User: The target is a VOC domain-containing protein from Gammaproteobacteria: MRTSNRSTMAAPAAGAGPASMPKTIDHIGIIVSDLEAATACYEPLFGTVAKVTELPAAGVRVASFKATNIEIELIAYLSDEPSLGRAAMGVQSGLNHLSIRVPDMAAAIDELTAAGWVLQRGFPTRGAGGTVAFFERDPASGLLLEICQPQQKDDA
The starting design is a 68-residue minibinder: SLYEFLRDNGRTREEIIRELEAAIERQERKLAEVARRGSGRAERAEMRRIRATIEAHEEAIREARADQ

Predicted complex (target, then binder):
Amino acid sequence: MRTSNRSTMAAPAAGAGPASMPKTIDHIGIIVSDLEAATACYEPLFGTVAKVTELPAAGVRVASFKATNIEIELIAYLSDEPSLGRAAMGVQSGLNHLSIRVPDMAAAIDELTAAGWVLQRGFPTRGAGGTVAFFERDPASGLLLEICQPQQKDDA
Amino acid sequence: SLYEFLRDNGRTREEIIRELEAAIERQERKLAEVARRGSGRAERAEMRRIRATIEAHEEAIREARADQ
Repeated sequence: MRTSNRSTMAAPAAGAGPASMPKTIDHIGIIVSDLEAATACYEPLFGTVAKVTELPAAGVRVASFKATNIEIELIAYLSDEPSLGRAAMGVQSGLNHLSIRVPDMAAAIDELTAAGWVLQRGFPTRGAGGTVAFFERDPASGLLLEICQPQQKDDA
Repeated sequence: SLYEFLRDNGRTREEIIRELEAAIERQERKLAEVARRGSGRAERAEMRRIRATIEAHEEAIREARADQ
């Protein structure tokens, strides 16, 4: 098979791997106290009907809106009881996190850990569209970073 | 997982089980209250969410008991 030789001839130069490529933002997460009311506010704004997903393992309901380039996720907790979602995201309403789409969760965790990000305990886990992982807030920016690996046809 | 998070934040296995059992009892009382109020679409949706919370806590308790 001759096609594999071209990829090996490119020599694994430092900085040429996925870490040096532009990142794809998958979604922005927004914590809301009343999912139905927030959804009613956002549906006319985006001109679409939200897709609602329940994630009992994380203790959340998620209303997803597809914008032209990314998704917006409105997130409400199922209860006031402890949950992984409350632990990862906290309870303050409003803009909460952004999520970077990654092709390989383990490789992305290794890359971010090497860059100084700290994986939160309890992750990776299942999210609305695949596997997700939260990192501890970046102390310099306050960013709550999530990565997500979408569910694909050959992932089972 | 919820169990792993609670354990890694300094709770013992026994504390986790006790806290989650208490949370389940609170949710079961709420389930009965919602069921008494009606059987419409809103009540059925709320009851599904309460049951899902109970199931998630039961799974964390099973994980805690299996962590020997």
Where do they meet?

Expert: Mainly at two target loops. Binder helices 2 and 3 gather around the target's E81, while the N-terminus and helix 1 lie against target P82, S83, A87, R121 and G122. Helix 3 also reaches target P56, R61 and L78. All structures and outcomes here are computed from predicted complexes, not measured.

User: Does a binder with Q27->M and A52->E gain or lose affinity?

Expert: It loses predicted affinity. Binder Q27 in helix 2 rests against target E81, and A52 in helix 3 against target P56. The variant has no reliable placement, so its contacts are unknown and neither edit can be singled out.

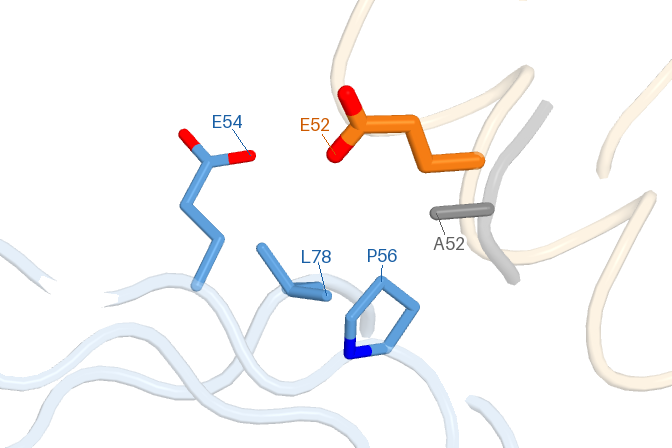
A52->E near target E54, P56 and L78, with the old side chain gray, the new one orange and target residues blue. Here and below, any dashes link polar atoms that lie close in one sampled model; the text goes by what most predictions agree on, which may be fewer bonds.

User: Is complex formation favoured by F5->W with A23->D?

Expert: It is strongly disfavoured in the prediction, with no dependable binding mode. In the parent, F5 in helix 1 touches target A87, and A23 in helix 2 touches target E81. Tryptophan may be too bulky, or aspartate may repel that glutamate.

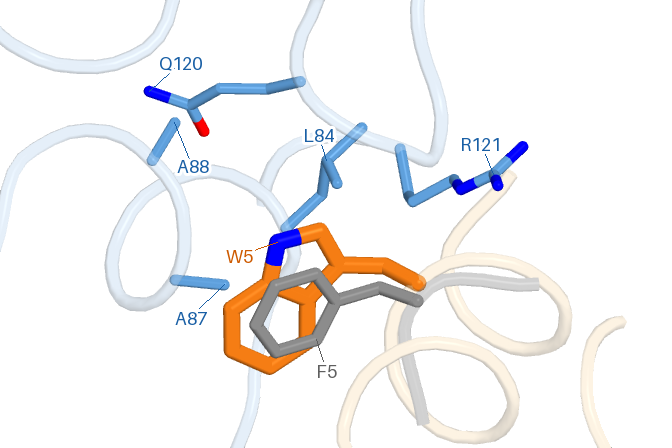
F5->W, overlaid on the parent's pose, with target L84, A87 and R121.

User: Would R26->H with R49->L tighten or loosen the grip?

Expert: Loosen it greatly, by prediction. Binder R26 forms a salt bridge with target E81, which the shorter, mostly neutral histidine is unlikely to replace. R49 lies against target L78 and R61, despite sharing the latter's charge. The variant's placement is uncertain, and either edit could be responsible.

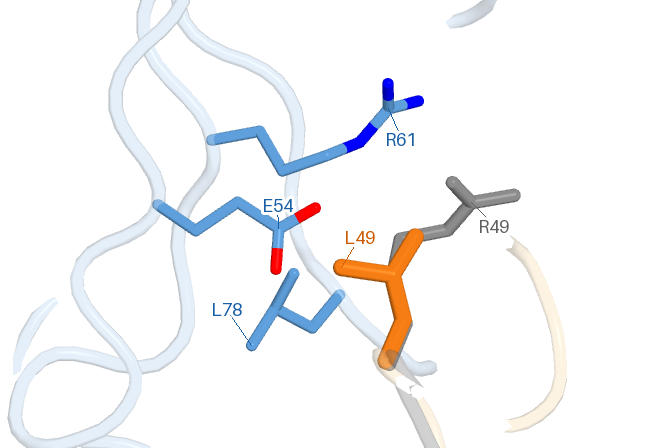
R49->L, overlaid on the parent's pose, with target E54, R61 and L78.

User: Does A23->L damage the interface?

Expert: Yes, predicted binding suffers badly, and no trustworthy pose emerges. Alanine offers just a methyl group to target E81, so I infer that there is little room for more.

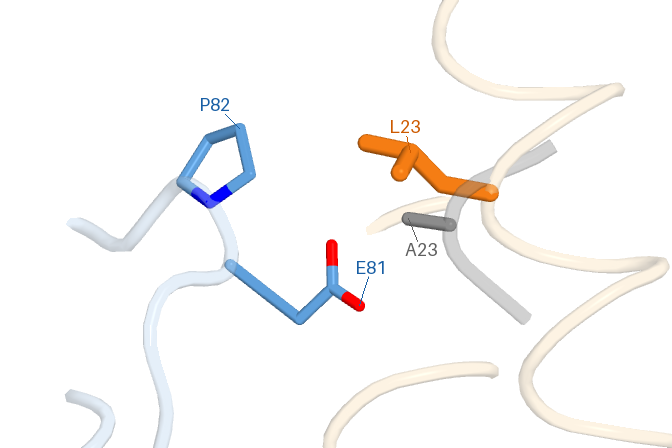
A23->L beside target E81 and P82.

User: Would you keep or drop S1->K with L2->V?

Expert: Drop it; modelled binding falls sharply. Binder S1 makes a backbone-to-backbone hydrogen bond with target G122, and L2 covers target P82 and S83. Valine has less reach and lysine adds bulk and charge, but without a credible pose the cause stays open.

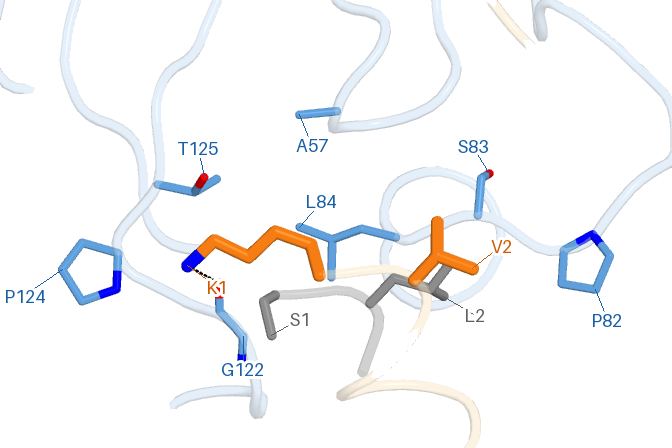
S1->K and L2->V with target P82, S83, L84 and G122.

User: Do A56->M and H57->W gain or lose affinity?

Expert: They lose a great deal of predicted affinity. In helix 3, A56 grazes target P56 and A57, while H57 touches target E81 and hydrogen-bonds to the backbone of P82. The variant cannot be placed reliably; two larger side chains may crowd this face.

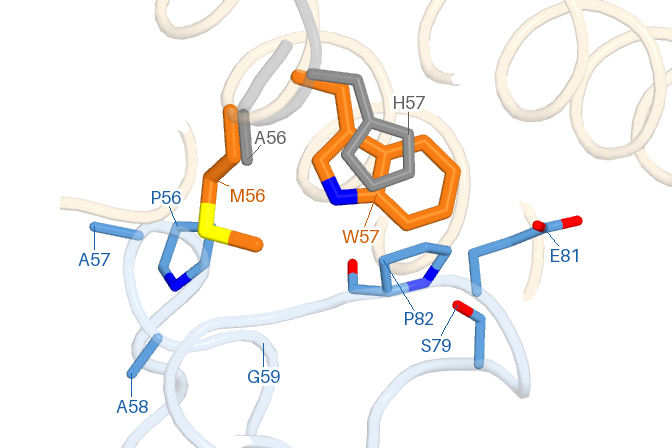
A56->M and H57->W, overlaid on the parent's pose, with target P56, A57, E81 and P82.

User: Is the complex favoured by S1->N with L2->F?

Expert: It is predicted to be heavily disfavoured. No firm pose shows whether the contacts with target G122, P82 and S83 survive. Both residues grow, which may not suit this spot.

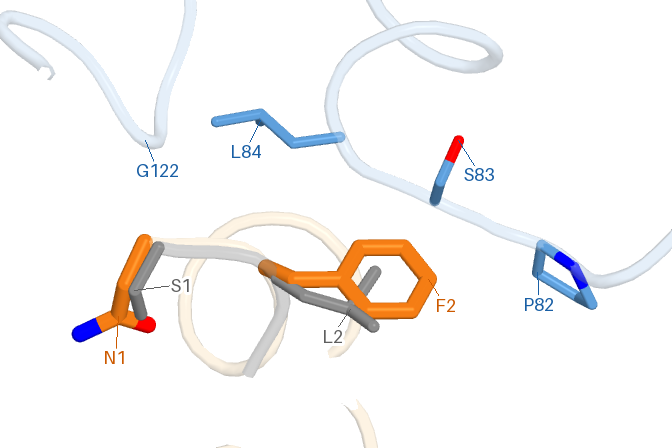
S1->N and L2->F with target P82, S83, L84 and G122.

User: Would H57->M tighten or loosen the grip?

Expert: It is expected to loosen it, and the pose becomes uncertain. Methionine cannot donate histidine's hydrogen bond to the target's P82 backbone, and its flexible chain may fit less well against E81.

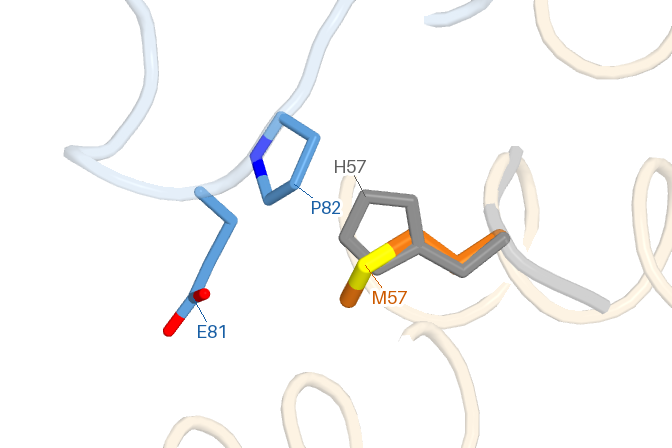
H57->M beside target E81 and P82.

User: Does T53->S damage the interface?

Expert: No, predicted binding holds. T53 in helix 3 only brushes target L78 and S79, whereas serine hydrogen-bonds to S79. Binder Q27 also bonds to S79 and R26 settles against target E81, but L2 leaves target P82. These changes may cancel, and the parent stays.

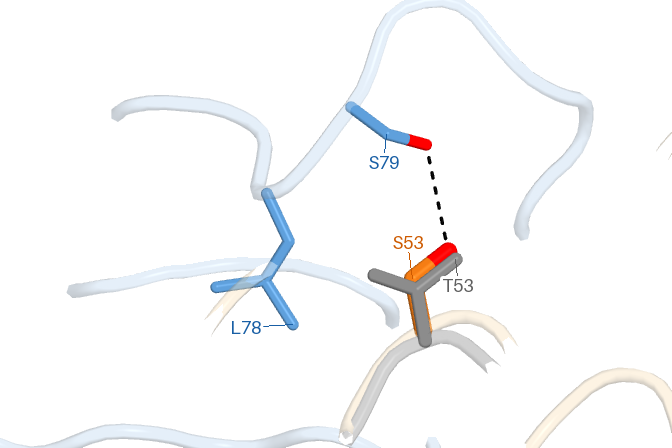
T53->S with target L78 and S79.

User: Would you keep or drop A23->M?

Expert: Drop it; computed binding is far weaker, with no convincing pose. Even a flexible side chain fares poorly here, which supports the idea that space beside target E81 is tight.

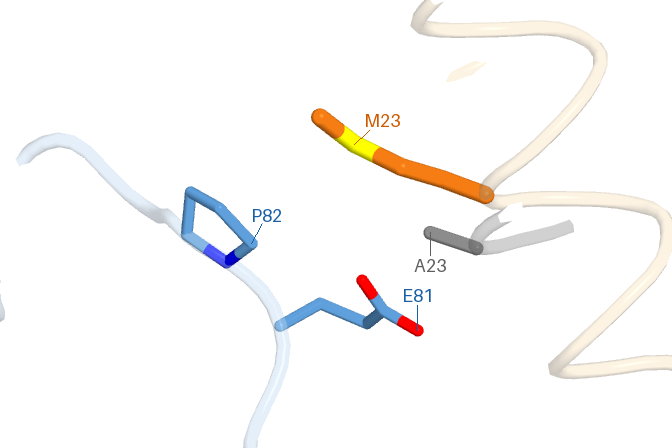
A23->M beside target E81 and P82.

User: Do S1->L and R49->K gain or lose affinity?

Expert: They lose much of the predicted affinity. Lysine retains the positive charge near target R61 but may pack differently against L78, and leucine adds bulk by target G122. The pose is too doubtful to separate these possibilities.

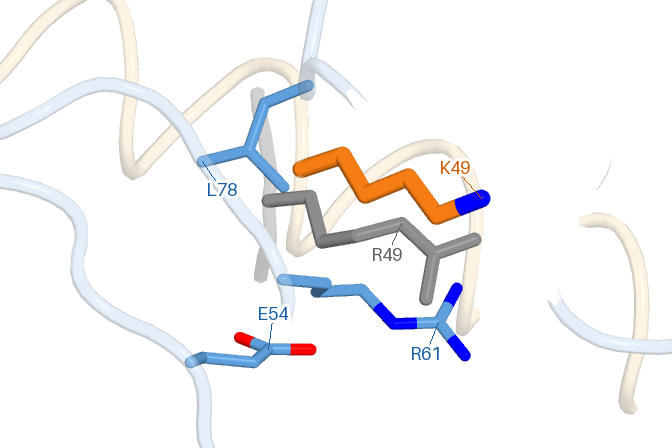
R49->K with target E54, R61 and L78.

User: Is complex formation favoured by A56->G?

Expert: Strongly favoured, by prediction, and this becomes the parent. Glycine grazes target P56 and A57 as alanine does, so the contact changes lie elsewhere. Binder F5 gains target L84 and R121, and D8 trades its salt bridge with R121 for a backbone hydrogen bond. L2 loses target P82, and A23 loses target E81. Glycine usually costs helix stability, but removing the methyl may let the binder seat better.

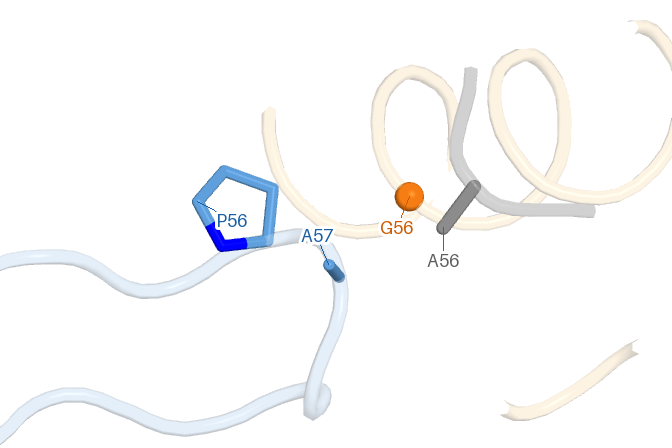
A56->G beside target P56 and A57.

User: Would E28->Q tighten or loosen the grip?

Expert: Neither, in the prediction, so the parent stays. This helix 2 position makes no lasting target contact as glutamate or glutamine, so its charge seems to matter little.

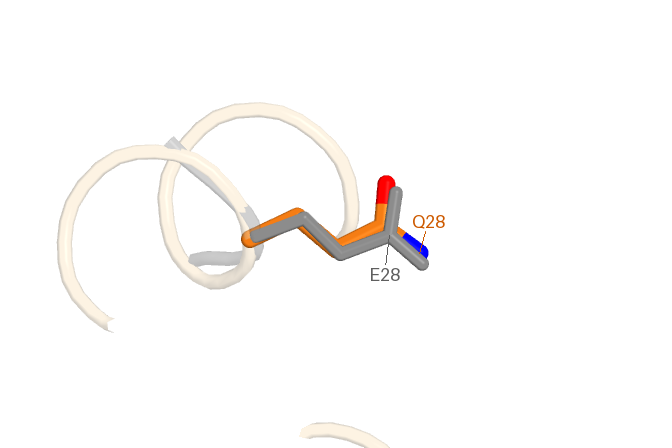
E28->Q, with no target residue near enough to draw.

User: Do F5->N and H57->L damage the interface?

Expert: No, predicted binding improves greatly, and both edits join G56 in the parent. N5 gives up target A87 but still touches L84 and R121, and its amide adds a hydrogen bond to the R121 backbone that phenylalanine's ring cannot make. L57 stays against target E81 without histidine's bond to P82, so that bond is dispensable here. Binder A23 also regains E81. Neither edit can take the credit alone.

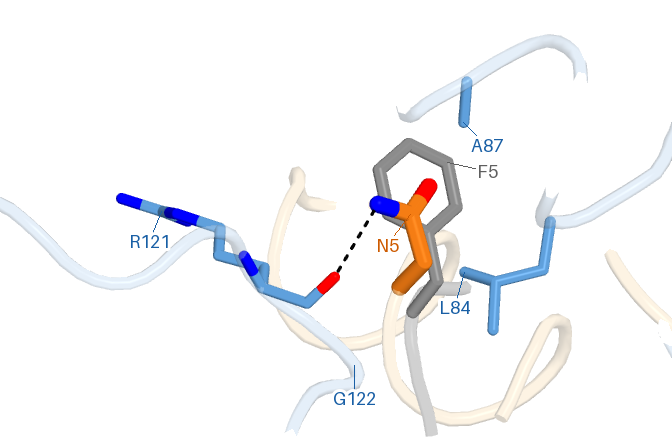
F5->N with target L84, A87, R121 and G122.

User: Would you keep or drop G56->A?

Expert: Drop it; predicted binding suffers greatly. Alanine brushes target P56 but no longer A57, and binder A52 moves from target E54 to P56. L2 loses target L84, and D8 its backbone bond with target R121. One methyl again appears to alter seating across the interface.

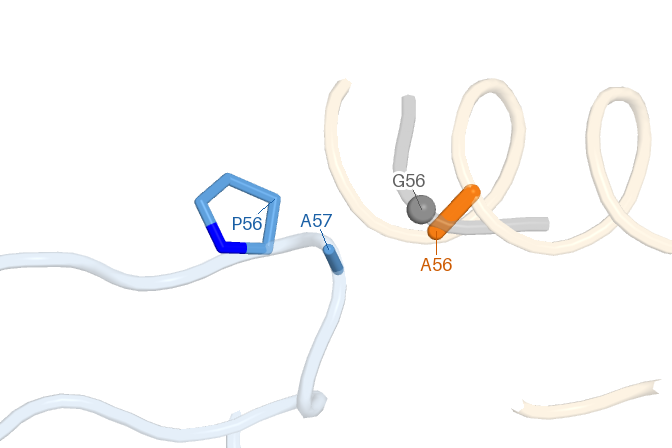
G56->A beside target P56 and A57.

User: Does S1->G gain or lose affinity?

Expert: It loses heavily in predicted affinity. The backbone bond to target G122 disappears and the binder shifts, with L2 leaving target L84 and D8 leaving target R121. Glycine has the same backbone groups, so its flexibility may be what frees the terminus.

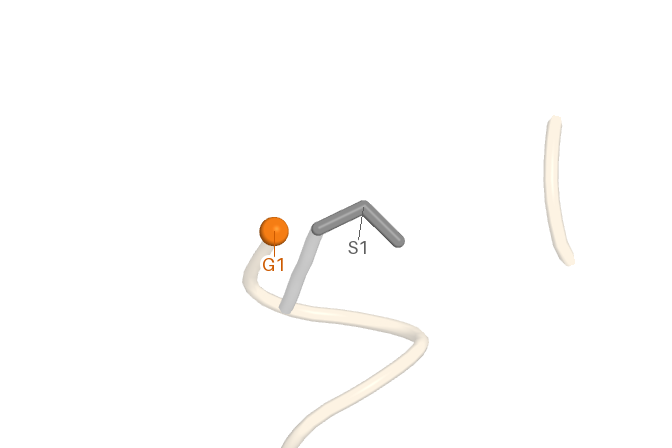
S1->G, with the parent overlaid on the new pose and no target residue near enough to draw.

User: Is the complex favoured by N5->H?

Expert: Predicted formation is about the same, so N5 stays. Histidine preserves the bond to the target's R121 backbone and the contact with L84. It packs against target A87 instead of R121, which binder N9 now touches. Either hydrogen-bond donor seems to serve.

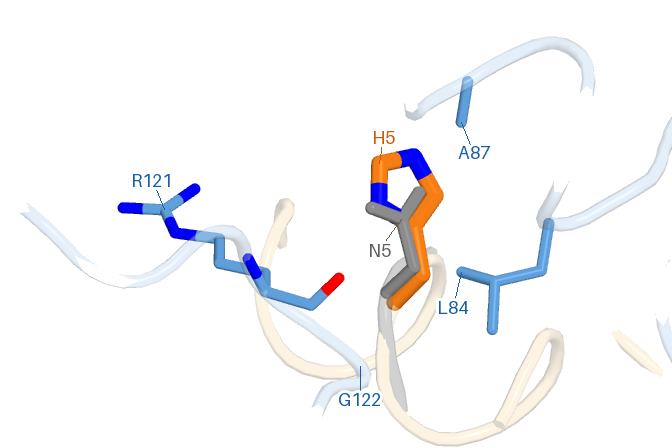
N5->H with target L84, A87, R121 and G122.

User: Which design is best overall?

Expert: The one carrying A56->G, F5->N and H57->L, predicted to bind far better than the start, with a confidently modelled interface: SLYENLRDNGRTREEIIRELEAAIERQERKLAEVARRGSGRAERAEMRRIRATIEGLEEAIREARADQ

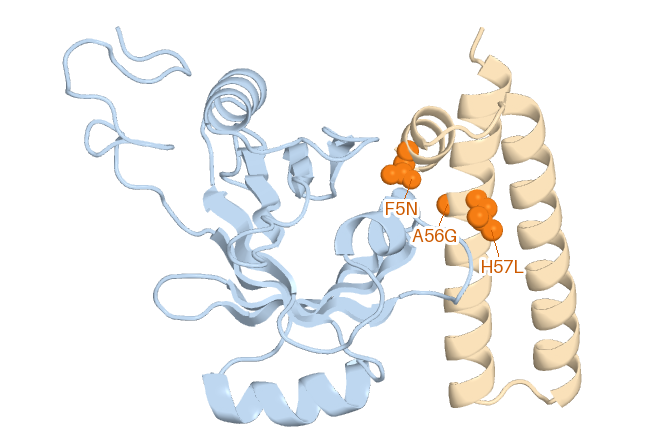
The final complex, with the target pale blue, the binder pale orange and side chains that differ from the start as orange spheres.

User: What does this target want from a binder?

Expert: The predictions favour two anchoring regions. At the N-terminus, binder S1 holds the target's G122 backbone, L2 covers target P82, S83 and L84, and D8 meets target R121. Position 5 suits a donor to the R121 backbone, either asparagine or histidine.

Around target E81, they favour a small A23, a salt bridge from R26, a hydrogen bond from Q27 and packing from L57, though leucine is only seen alongside other edits. Nearby, T53 bonds to target S79, and serine is tolerated there in the starting design. R49 and A52 lie on target L78, and E55 on target P56. The clearest preference is glycine at binder position 56.

The predictions argue against even a methyl at 56, larger residues at 23, glycine at 1 and methionine at 57. Replacements at 2, 26, 27, 49 and 52 fare poorly too, but only appear in pairs, so their individual needs remain uncertain.